# Substitutions in a nanobody directed at a cupin

A phenylalanine stands out from one strand of the target, a cupin, in a site that combines hydrophobic strand residues with acidic loops. The binder is a nanobody, numbered sequentially along its chain rather than by an antibody scheme. All structures and binding effects here are computed, not measured.

Target sequence: MKVNVDDISGTLVKDNETYVVFDNTTLNKLILSKTILYPEKSTTGHKHPGQEEIYHFVHGHGTIEVDALTQEVSPGSIVLINDGAFHRVHNVSSYENLVFVCIFDGKRDH

Starting nanobody: DVQLQASGGGSVQAGGSLRLSCVASQNVSSFWLMGWYRQVPGSQRERVALIAGDQIRYAGSVEGRFTISRDNAKNSIYLQMNNLKPEDSAVYYCRAENYRIYWGQGTQVTVSS

Predicted structure:
Amino acid sequence: MKVNVDDISGTLVKDNETYVVFDNTTLNKLILSKTILYPEKSTTGHKHPGQEEIYHFVHGHGTIEVDALTQEVSPGSIVLINDGAFHRVHNVSSYENLVFVCIFDGKRDH
Amino acid sequence: DVQLQASGGGSVQAGGSLRLSCVASQNVSSFWLMGWYRQVPGSQRERVALIAGDQIRYAGSVEGRFTISRDNAKNSIYLQMNNLKPEDSAVYYCRAENYRIYWGQGTQVTVSS
């Protein structure tokens, strides 16, 4: 199955004033997720014990916190999140969405 | 450059119906999300209806009365509003999203008792 960042063929799993999240659960062990993070918004911040995550930023500009480290992200940035590491994404733009895809093992928490 | 043109507003008595239209300057299938929002003076815009791929969501206050639809051949989305109530009176805006958020100009809906 081939998909594109414009349409990952996923289910809308989150939809609020902060962001929109689609999940493609076609695979058994990995979830492909797409997040559209609205201007000047931030994700809640999470730790996922037992899960590793890959973030791939495809549009916009922002920062990601991984534990104590904050780094700038832009299109082409790939961030590897170790098991149990805290991570939170910030969209620093006042007018553009920050768009990224994630790959993670296991199930989506709430 | 994306342009959205909303139309179809007007005045109607309570219990009546209206159909809003929003025409996009590009193929509407290229947007990840499209929807209708409304605003009463002094308040923030609230979302009324959303299309995201094949999925549709409504605000609880309009569910069962309003229907959003998309016509890709006409580059349009619509909002069919039935059983209108005075509290539905607002300026209605269409919104489209991909890498950016785009808004149409508003169209006034006025529902009299």
């Amino acid at each position: 199955m081939k998909v594109n960042v414009d349409d990952i063929s996923g289910t809308l799993v989150k939809d609020n004033e902060t962001y929109v999240v689609f999940d493609n659960t076609t695979l058994n062990k990995l979830i492909l997720s797409k997040t559209i993070l609205y201007p000047e918004k931030s994700t809640t911040g999470h730790k996922h014990p037992g899960q590793e995550e890959i973030y791939h930023f495809v549009h916009g500009h922002g920062t990601i916190e991984v534990d104590a480290l904050t780094q700038e992200v832009s299109p082409g940035s790939i961030v590897l999140i170790n098991d149990g590491a805290f991570h939170r994404v910030h969209n620093v733009s006042s007018y553009e969405n920050l768009v990224f895809v994630c790959i993670f093992d296991g199930k989506r928490d709430h | 450059d994306v342009q959205l043109q909303a139309s179809g507003g007007g005045s109607v008595q309570a219990g009546g119906s209206l159909r809003l239209s929003c025409v996009a300057s590009q193929n509407v299938s290229s947007f990840w999300l499209m929807g209708w929002y409304r605003q009463v003076p002094g308040s923030q815009r609230e979302r009324v209806a959303l299309i995201a791929g094949d999925q549709i969501r409504y605000a609880g206050s309009v569910e069962g009365r309003f229907t959003i639809s998309r016509d890709n051949a006409k580059n349009s989305i619509y909002l069919q509003m039935n059983n209108l109530k005075p509290e539905d009176s607002a300026v209605y805006y269409c919104r489209a999203e991909n890498y950016r958020i785009y808004w149409g100009q508003g169209t006034q809906v006025t529902v009299s008792s």

That phenylalanine, Phe22, meets the binder's Leu33 and Ala52. Around it, CDR1 reaches target Asp6, Val20 and Ile36, CDR2 lies along Thr11 and Leu12, and CDR3 touches Tyr38, His59 and the loop around Asn97. The binder's framework Arg47 forms a salt bridge with target Asp15. Each step applies script-chosen substitutions to the incumbent, the best design so far.

1. L50F and A52Y enlarge two CDR2 residues: Leu50 grazes target Leu12 and Asp15, and Ala52 rests on target Phe22. Applied to this binder, the pair is predicted to be detrimental to binding. Both new rings lie against those same partners, but Trp32 loses target Lys34 and Leu33 loses target Phe22, so the added bulk may displace CDR1.

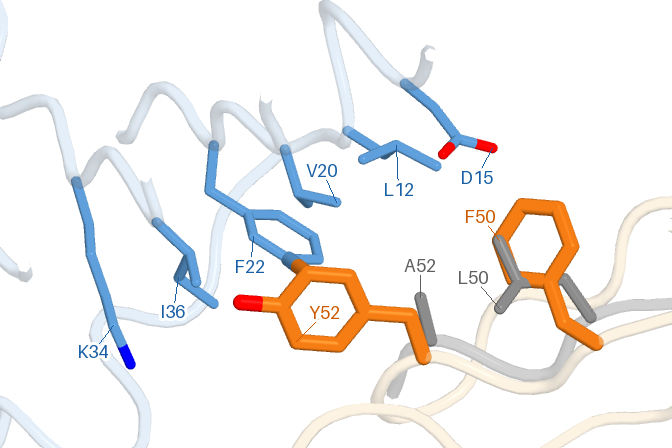
L50F and A52Y near target Leu12, Asp15 and Phe22, with old side chains gray, new ones orange and target residues blue. Here and below, any dashes link polar atoms that lie close in one sampled model; the text follows the consensus of the predictions, so the two can differ.

2. W32T, R57N, E97M and I101N involve all three CDRs. Trp32 hydrogen-bonds to the backbone of target Asp6 and lies against target Lys34, Ile36 and Val99. Arg57 bonds to the backbone of target Leu12, while Glu97 and Ile101 meet target Tyr38. What the set does, in the prediction, is reduce binding. No reliable pose emerges, though losing the broad indole surface is a plausible cost.

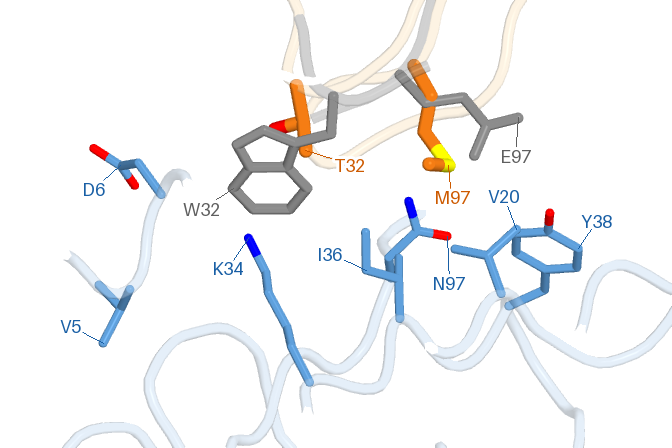
W32T and E97M with target Asp6, Lys34, Ile36 and Tyr38.

3. S30I, Q55N, E97V and I101T come next. Ser30 in CDR1 has no stable partner, Gln55 in CDR2 touches target Thr11 and Leu12, and Glu97 and Ile101 in CDR3 contact target Tyr38. Predicted affinity turns out higher, and this becomes the incumbent. Asn55 stays on Leu12, Val97 and Thr101 only brush Tyr38, and Ile30 remains free. Leu50 settles against target Asp15 as Leu33 leaves target Phe22. These mostly lighter contacts do not explain the gain.

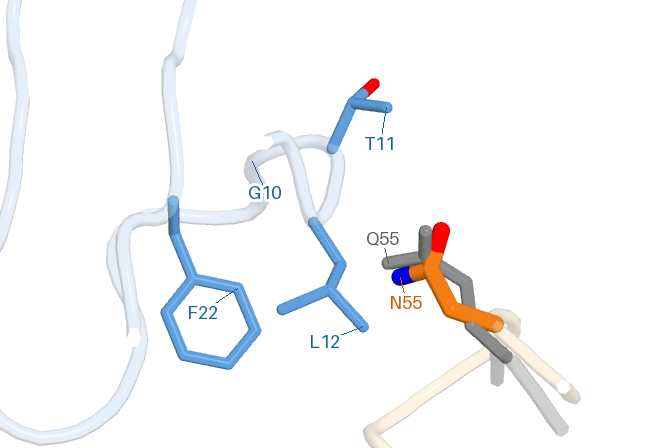
Q55N beside target Gly10, Thr11 and Leu12.

4. L33F accompanies N98H, Y99G and R100L in CDR3. Leu33 touches target Val20, and Arg100 target Glu96. Asn98 and Tyr99 both bond through their backbones to target Asn97; the tyrosine also bonds to target Asp6 and lies against target His59 and Val99. Compared with the incumbent, the set is predicted to reduce affinity sharply. There is no dependable pose, but glycine removes the ring and probably loosens the loop.

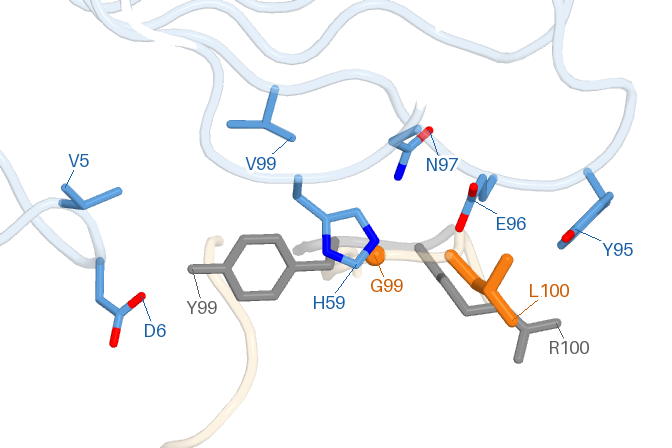
Y99G and R100L with target His59, Glu96, Asn97 and Val99.

5. W32R, L33K, L50H and Y99R replace the two aromatics that share target Val99, along with the leucines on target Val20 and Asp15. The computed result is a large regression from the incumbent, with no settled pose. Although the site has acidic residues, positive charges probably substitute poorly for side chains that cover its hydrophobic parts.

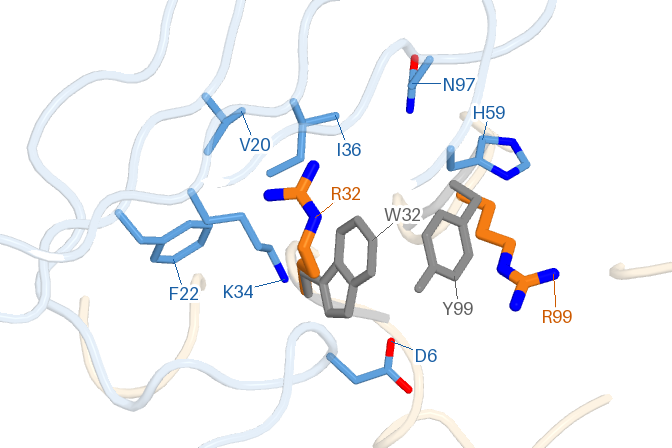
Y99R and W32R laid onto the earlier pose, near target Asp6, Ile36 and His59.

6. R57P, N98I, Y99A and T101R alter the CDR3 pair bonded to target Asn97 and two light contacts, Arg57 on target Leu12 and Thr101 near target Tyr38. Once they are made, the modelled interaction is severely undermined, and the binder cannot be placed with confidence. Alanine cannot cover the tyrosine's surface, and proline may also distort CDR2.

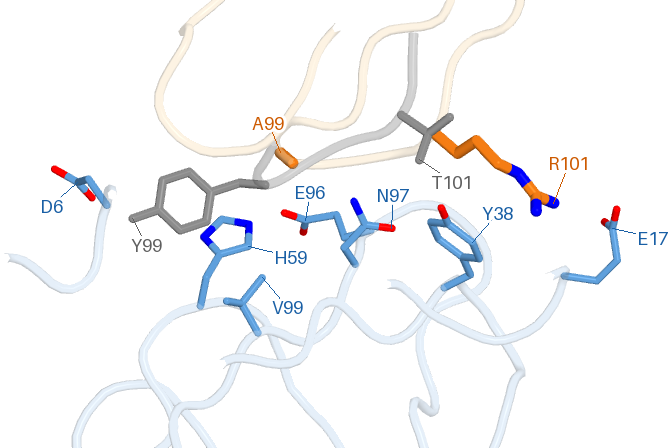
Y99A and T101R with target Tyr38, His59 and Asn97.

7. L50G, N55D, N98I and Y99D change the same CDR3 pair, plus Leu50 on target Asp15 and Asn55 on target Leu12. In this binder they are predicted to be highly detrimental. No trustworthy pose results. Stripping hydrophobic surface while bringing carboxylates toward an already acidic site is a likely reason.

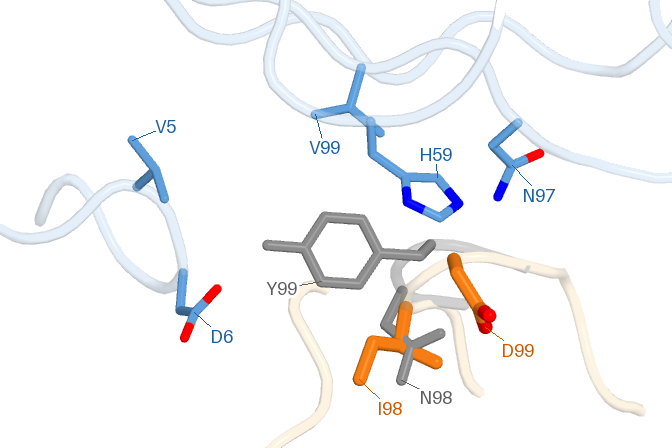
Y99D and N98I near target Asp6, His59 and Asn97.

8. W32K, L33F, L50F and Y99R remove the rings lying on target Ile36 and His59, and put rings where leucines touch target Val20 and Asp15. The predicted effect, basically, is much weaker binding. The pose is unresolved, but aromatic bulk added at 33 and 50 apparently cannot make up for its removal at 32 and 99.

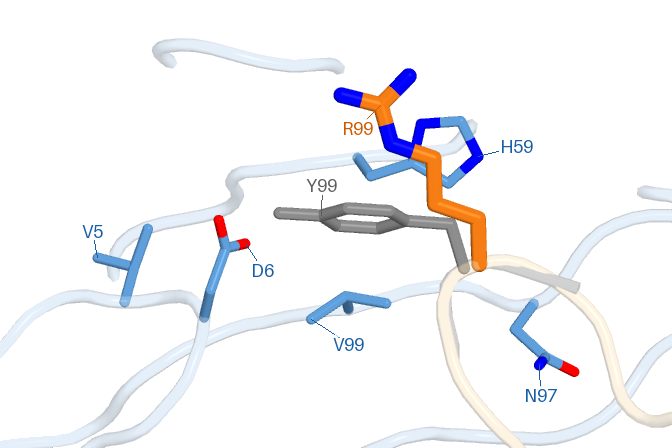
Y99R with target Asp6, His59, Asn97 and Val99.

9. V28I and R57K are both conservative. Val28 in CDR1 makes no lasting contact, and Arg57 only skims target Leu12. Computed affinity comes out higher, and both are carried forward. Lys57 lies against Leu12 and Asn55 picks up target Thr11, while Ile28 has no partner. The slimmer lysine may let CDR2 seat more closely, though the two substitutions are not tested separately.

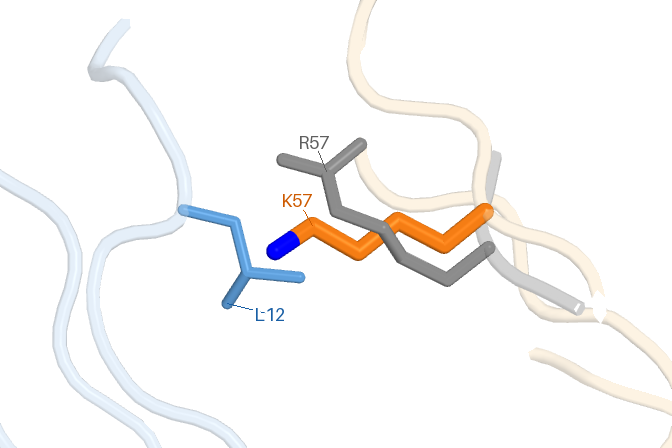
R57K beside target Leu12.

10. L50V, R95Q, Y99D and R100K follow. In the new incumbent Leu50 touches target Leu12, Arg95 bonds to target Tyr38, Tyr99 covers target His59 and Val99, and Arg100 meets target Glu96. Against that design, affinity is predicted to fall steeply. Asp99 keeps His59 and the backbone bond to target Asn97 but loses target Val99. Lys100 stays on Glu96, Gln95 lets go, and Val50 just grazes target Asp15. CDR1 gains target Asp7 as Trp32 releases target Asp6 and Lys34. Backbone pairing at 99 thus seems insufficient without the surrounding packing.

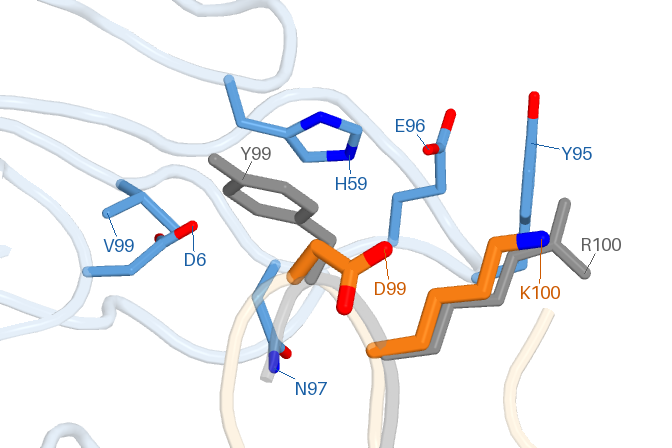
Y99D and R100K with target His59, Glu96, Asn97 and Val99.

11. S29V in CDR1 and D54E in CDR2 change residues with no persistent target contact. The prediction is a regression from the incumbent. Neither new side chain finds a partner, and Trp32 no longer rests against target Asp6. Any effect is presumably indirect, and the contacts explain little.

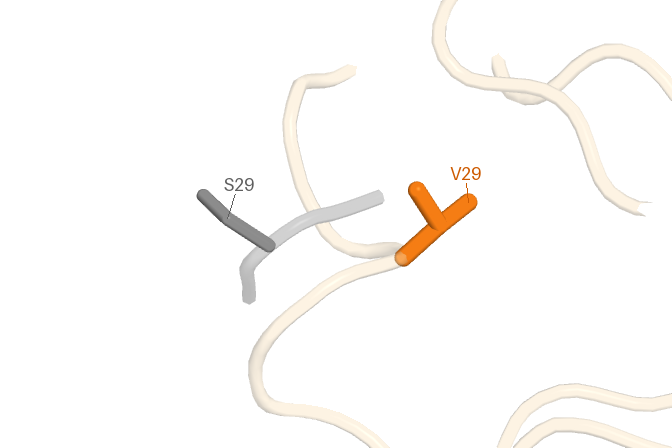
S29V, with no target residue close enough to be drawn.

12. W32E, D54E, K57R and T101I replace the indole on target Asp6, Lys34, Ile36 and Val99, the free Asp54, Lys57 on target Leu12, and Thr101 near target Tyr38. With these in place, the modelled interaction is weakened. Glu32 forms a salt bridge with Lys34 and touches target Phe22 and Ile36, Arg57 bonds to the Leu12 backbone, and Ile101 meets Tyr38. These additions may not repay the cost of trading an indole for a charge beside hydrophobic residues.

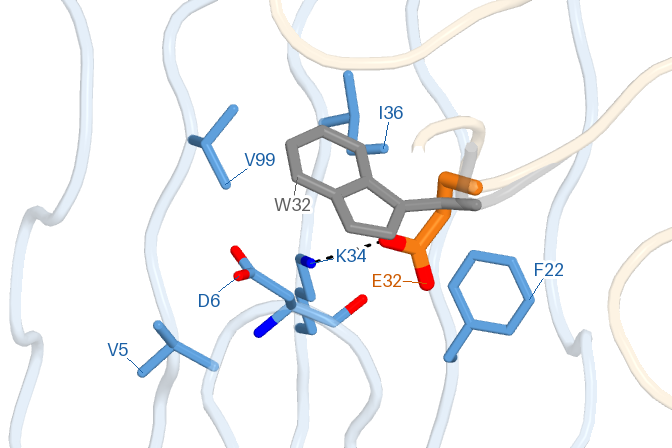
W32E with target Phe22, Lys34 and Ile36.

13. N55F, K57W, N98Y and Y99L affect two stretches that bond to the target's main chain. Asn55 bonds to target Gly10 and Leu12, with Lys57 alongside, while Asn98 and Tyr99 bond to target Asn97. Together they are predicted to be very harmful to binding, and no clear pose is found. Phenylalanine lacks asparagine's hydrogen-bonding amide, and three new rings may crowd the interface.

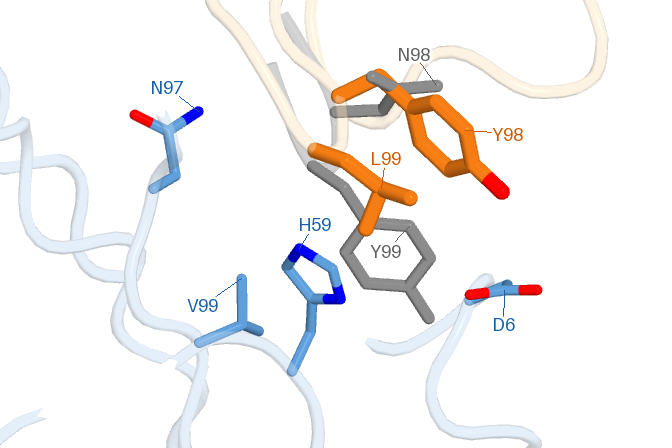
Y99L and N98Y near target Asp6, His59 and Asn97.

14. S29V, F31H and L33M in CDR1 come with R95Q in CDR3. Ser29 and Phe31 have no regular partners, Leu33 touches target Val20, and Arg95 bonds to target Tyr38. What this set does is boost predicted binding, making it the incumbent. His31 hydrogen-bonds to target Asp7 and Met33 keeps Val20, while Val29 and Gln95 are unengaged. Lys57 gains a salt bridge to target Asp15, and Asn98 bonds to target Lys34 and the Asp6 backbone as Trp32 withdraws from them. This polar network plausibly outweighs the lost contacts, though no single substitution can take the credit.

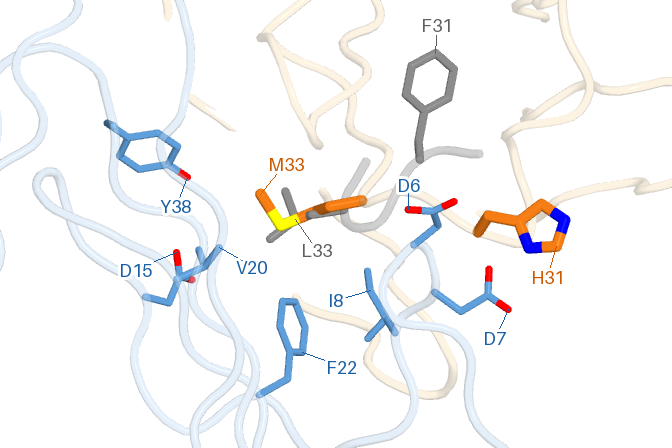
L33M and F31H with target Asp7, Val20 and Phe22.

15. L50P, N98D, Y99I and T101R alter Leu50 on target Leu12, Asn98 in that network, Tyr99 on target Asp6, His59 and Val99, and Thr101 near target Asn97. Predicted affinity turns out far lower, without a reliable pose. Aspartate's side chain cannot donate a hydrogen bond as asparagine's does, which may compound the loss of the ring and any strain from proline.

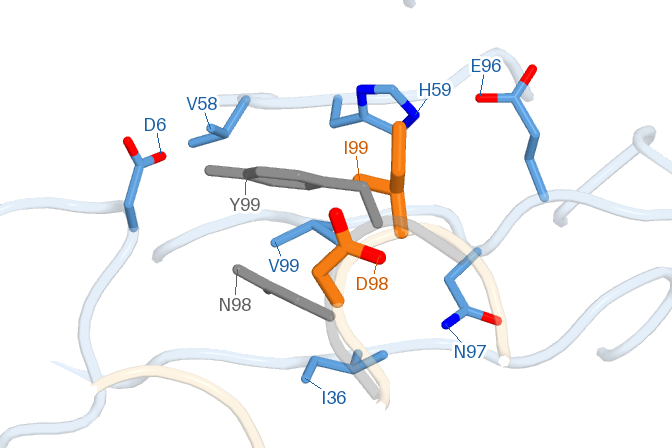
Y99I and N98D laid onto the earlier pose, near target Asp6, His59 and Asn97.

16. L50E, V97W, Y99R and R100L replace residues resting on target Leu12, Ile36, His59 and Glu96, respectively. Relative to the incumbent, they are expected to reduce affinity greatly. The binder's placement is uncertain. Besides the missing tyrosine, tryptophan may overfill the valine's space, and Glu50 may repel target Asp15.

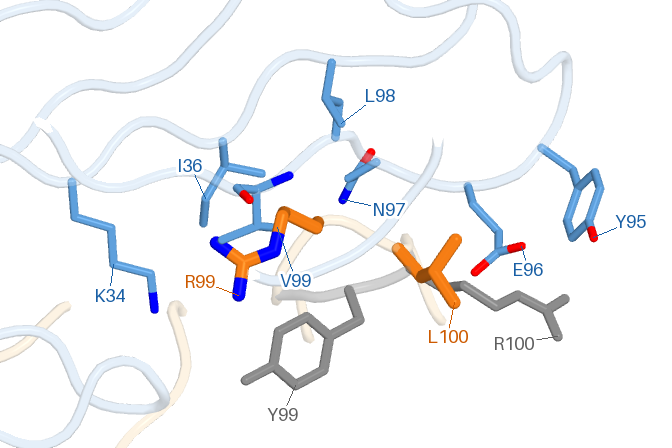
Y99R and R100L laid onto the earlier pose, near target Glu96, Asn97 and Val99.

17. H31F, W32F, M33V and K57R change His31 on target Asp7, Met33 on target Val20, Lys57 paired with target Asp15, and Trp32, which now only brushes target Asp6 and Ile8. The computed outcome is a large regression. Phe31 touches Asp7 without a hydrogen bond, Phe32 is unengaged, Val33 moves to target Phe22, and Arg57 trades the salt bridge for target Leu12. Arg100 gains target Tyr95, but Asn98 loses its bond to Asp6. Erosion of the polar network is the likely cause.

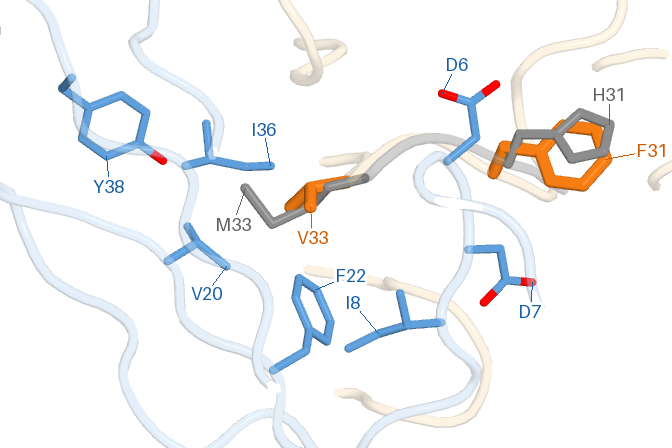
M33V and H31F with target Asp7, Val20 and Phe22.

The best design is the one from step 14, which builds on steps 3 and 9. It carries V28I, S29V, S30I, F31H, L33M, Q55N, R57K, R95Q, E97V and I101T, has a confidently modelled interface, and is predicted to bind far better than the start.

Final nanobody: DVQLQASGGGSVQAGGSLRLSCVASQNIVIHWMMGWYRQVPGSQRERVALIAGDNIKYAGSVEGRFTISRDNAKNSIYLQMNNLKPEDSAVYYCQAVNYRTYWGQGTQVTVSS

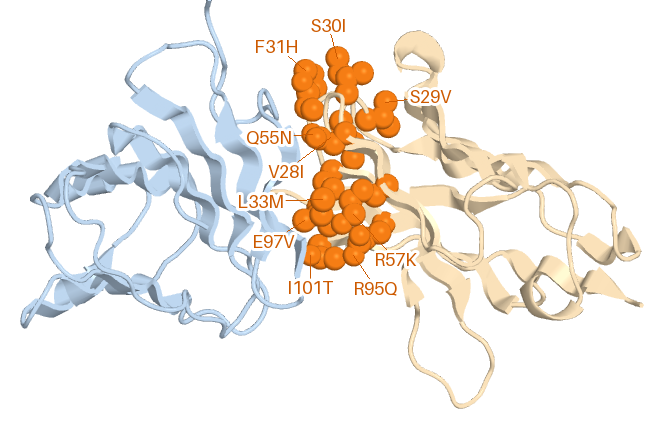
The whole final complex, target pale blue and binder pale orange, with side chains that differ from the start as orange spheres.

The predictions favor a CDR3 whose backbone pairs with target Asn97, with Tyr99 covering target His59 and Val99, Asn98 bonding to target Asp6 and Lys34, a compact Val97 on target Ile36, and Arg100 against target Glu96. Every variant lacking Tyr99 fares far worse, although it is never changed alone or for another aromatic.

In CDR1 they favor a hydrogen-bonding residue at 31 for target Asp7 and a flexible hydrophobic one at 33 for target Val20. Trp32 seems worth keeping despite its light final contacts, since every set that replaces it loses ground. In CDR2 they favor modest side chains at 50 and 52 over target Leu12 and Phe22, a short amide at 55 for the target backbone, and lysine at 57 joining Arg47 at target Asp15.

They disfavor extra rings in CDR2 and charges in place of the aromatics at 32 and 99. Overall, the predicted preference is for hydrophobic cover on the target's strands, with polar groups placed where its aspartates and backbone can meet them.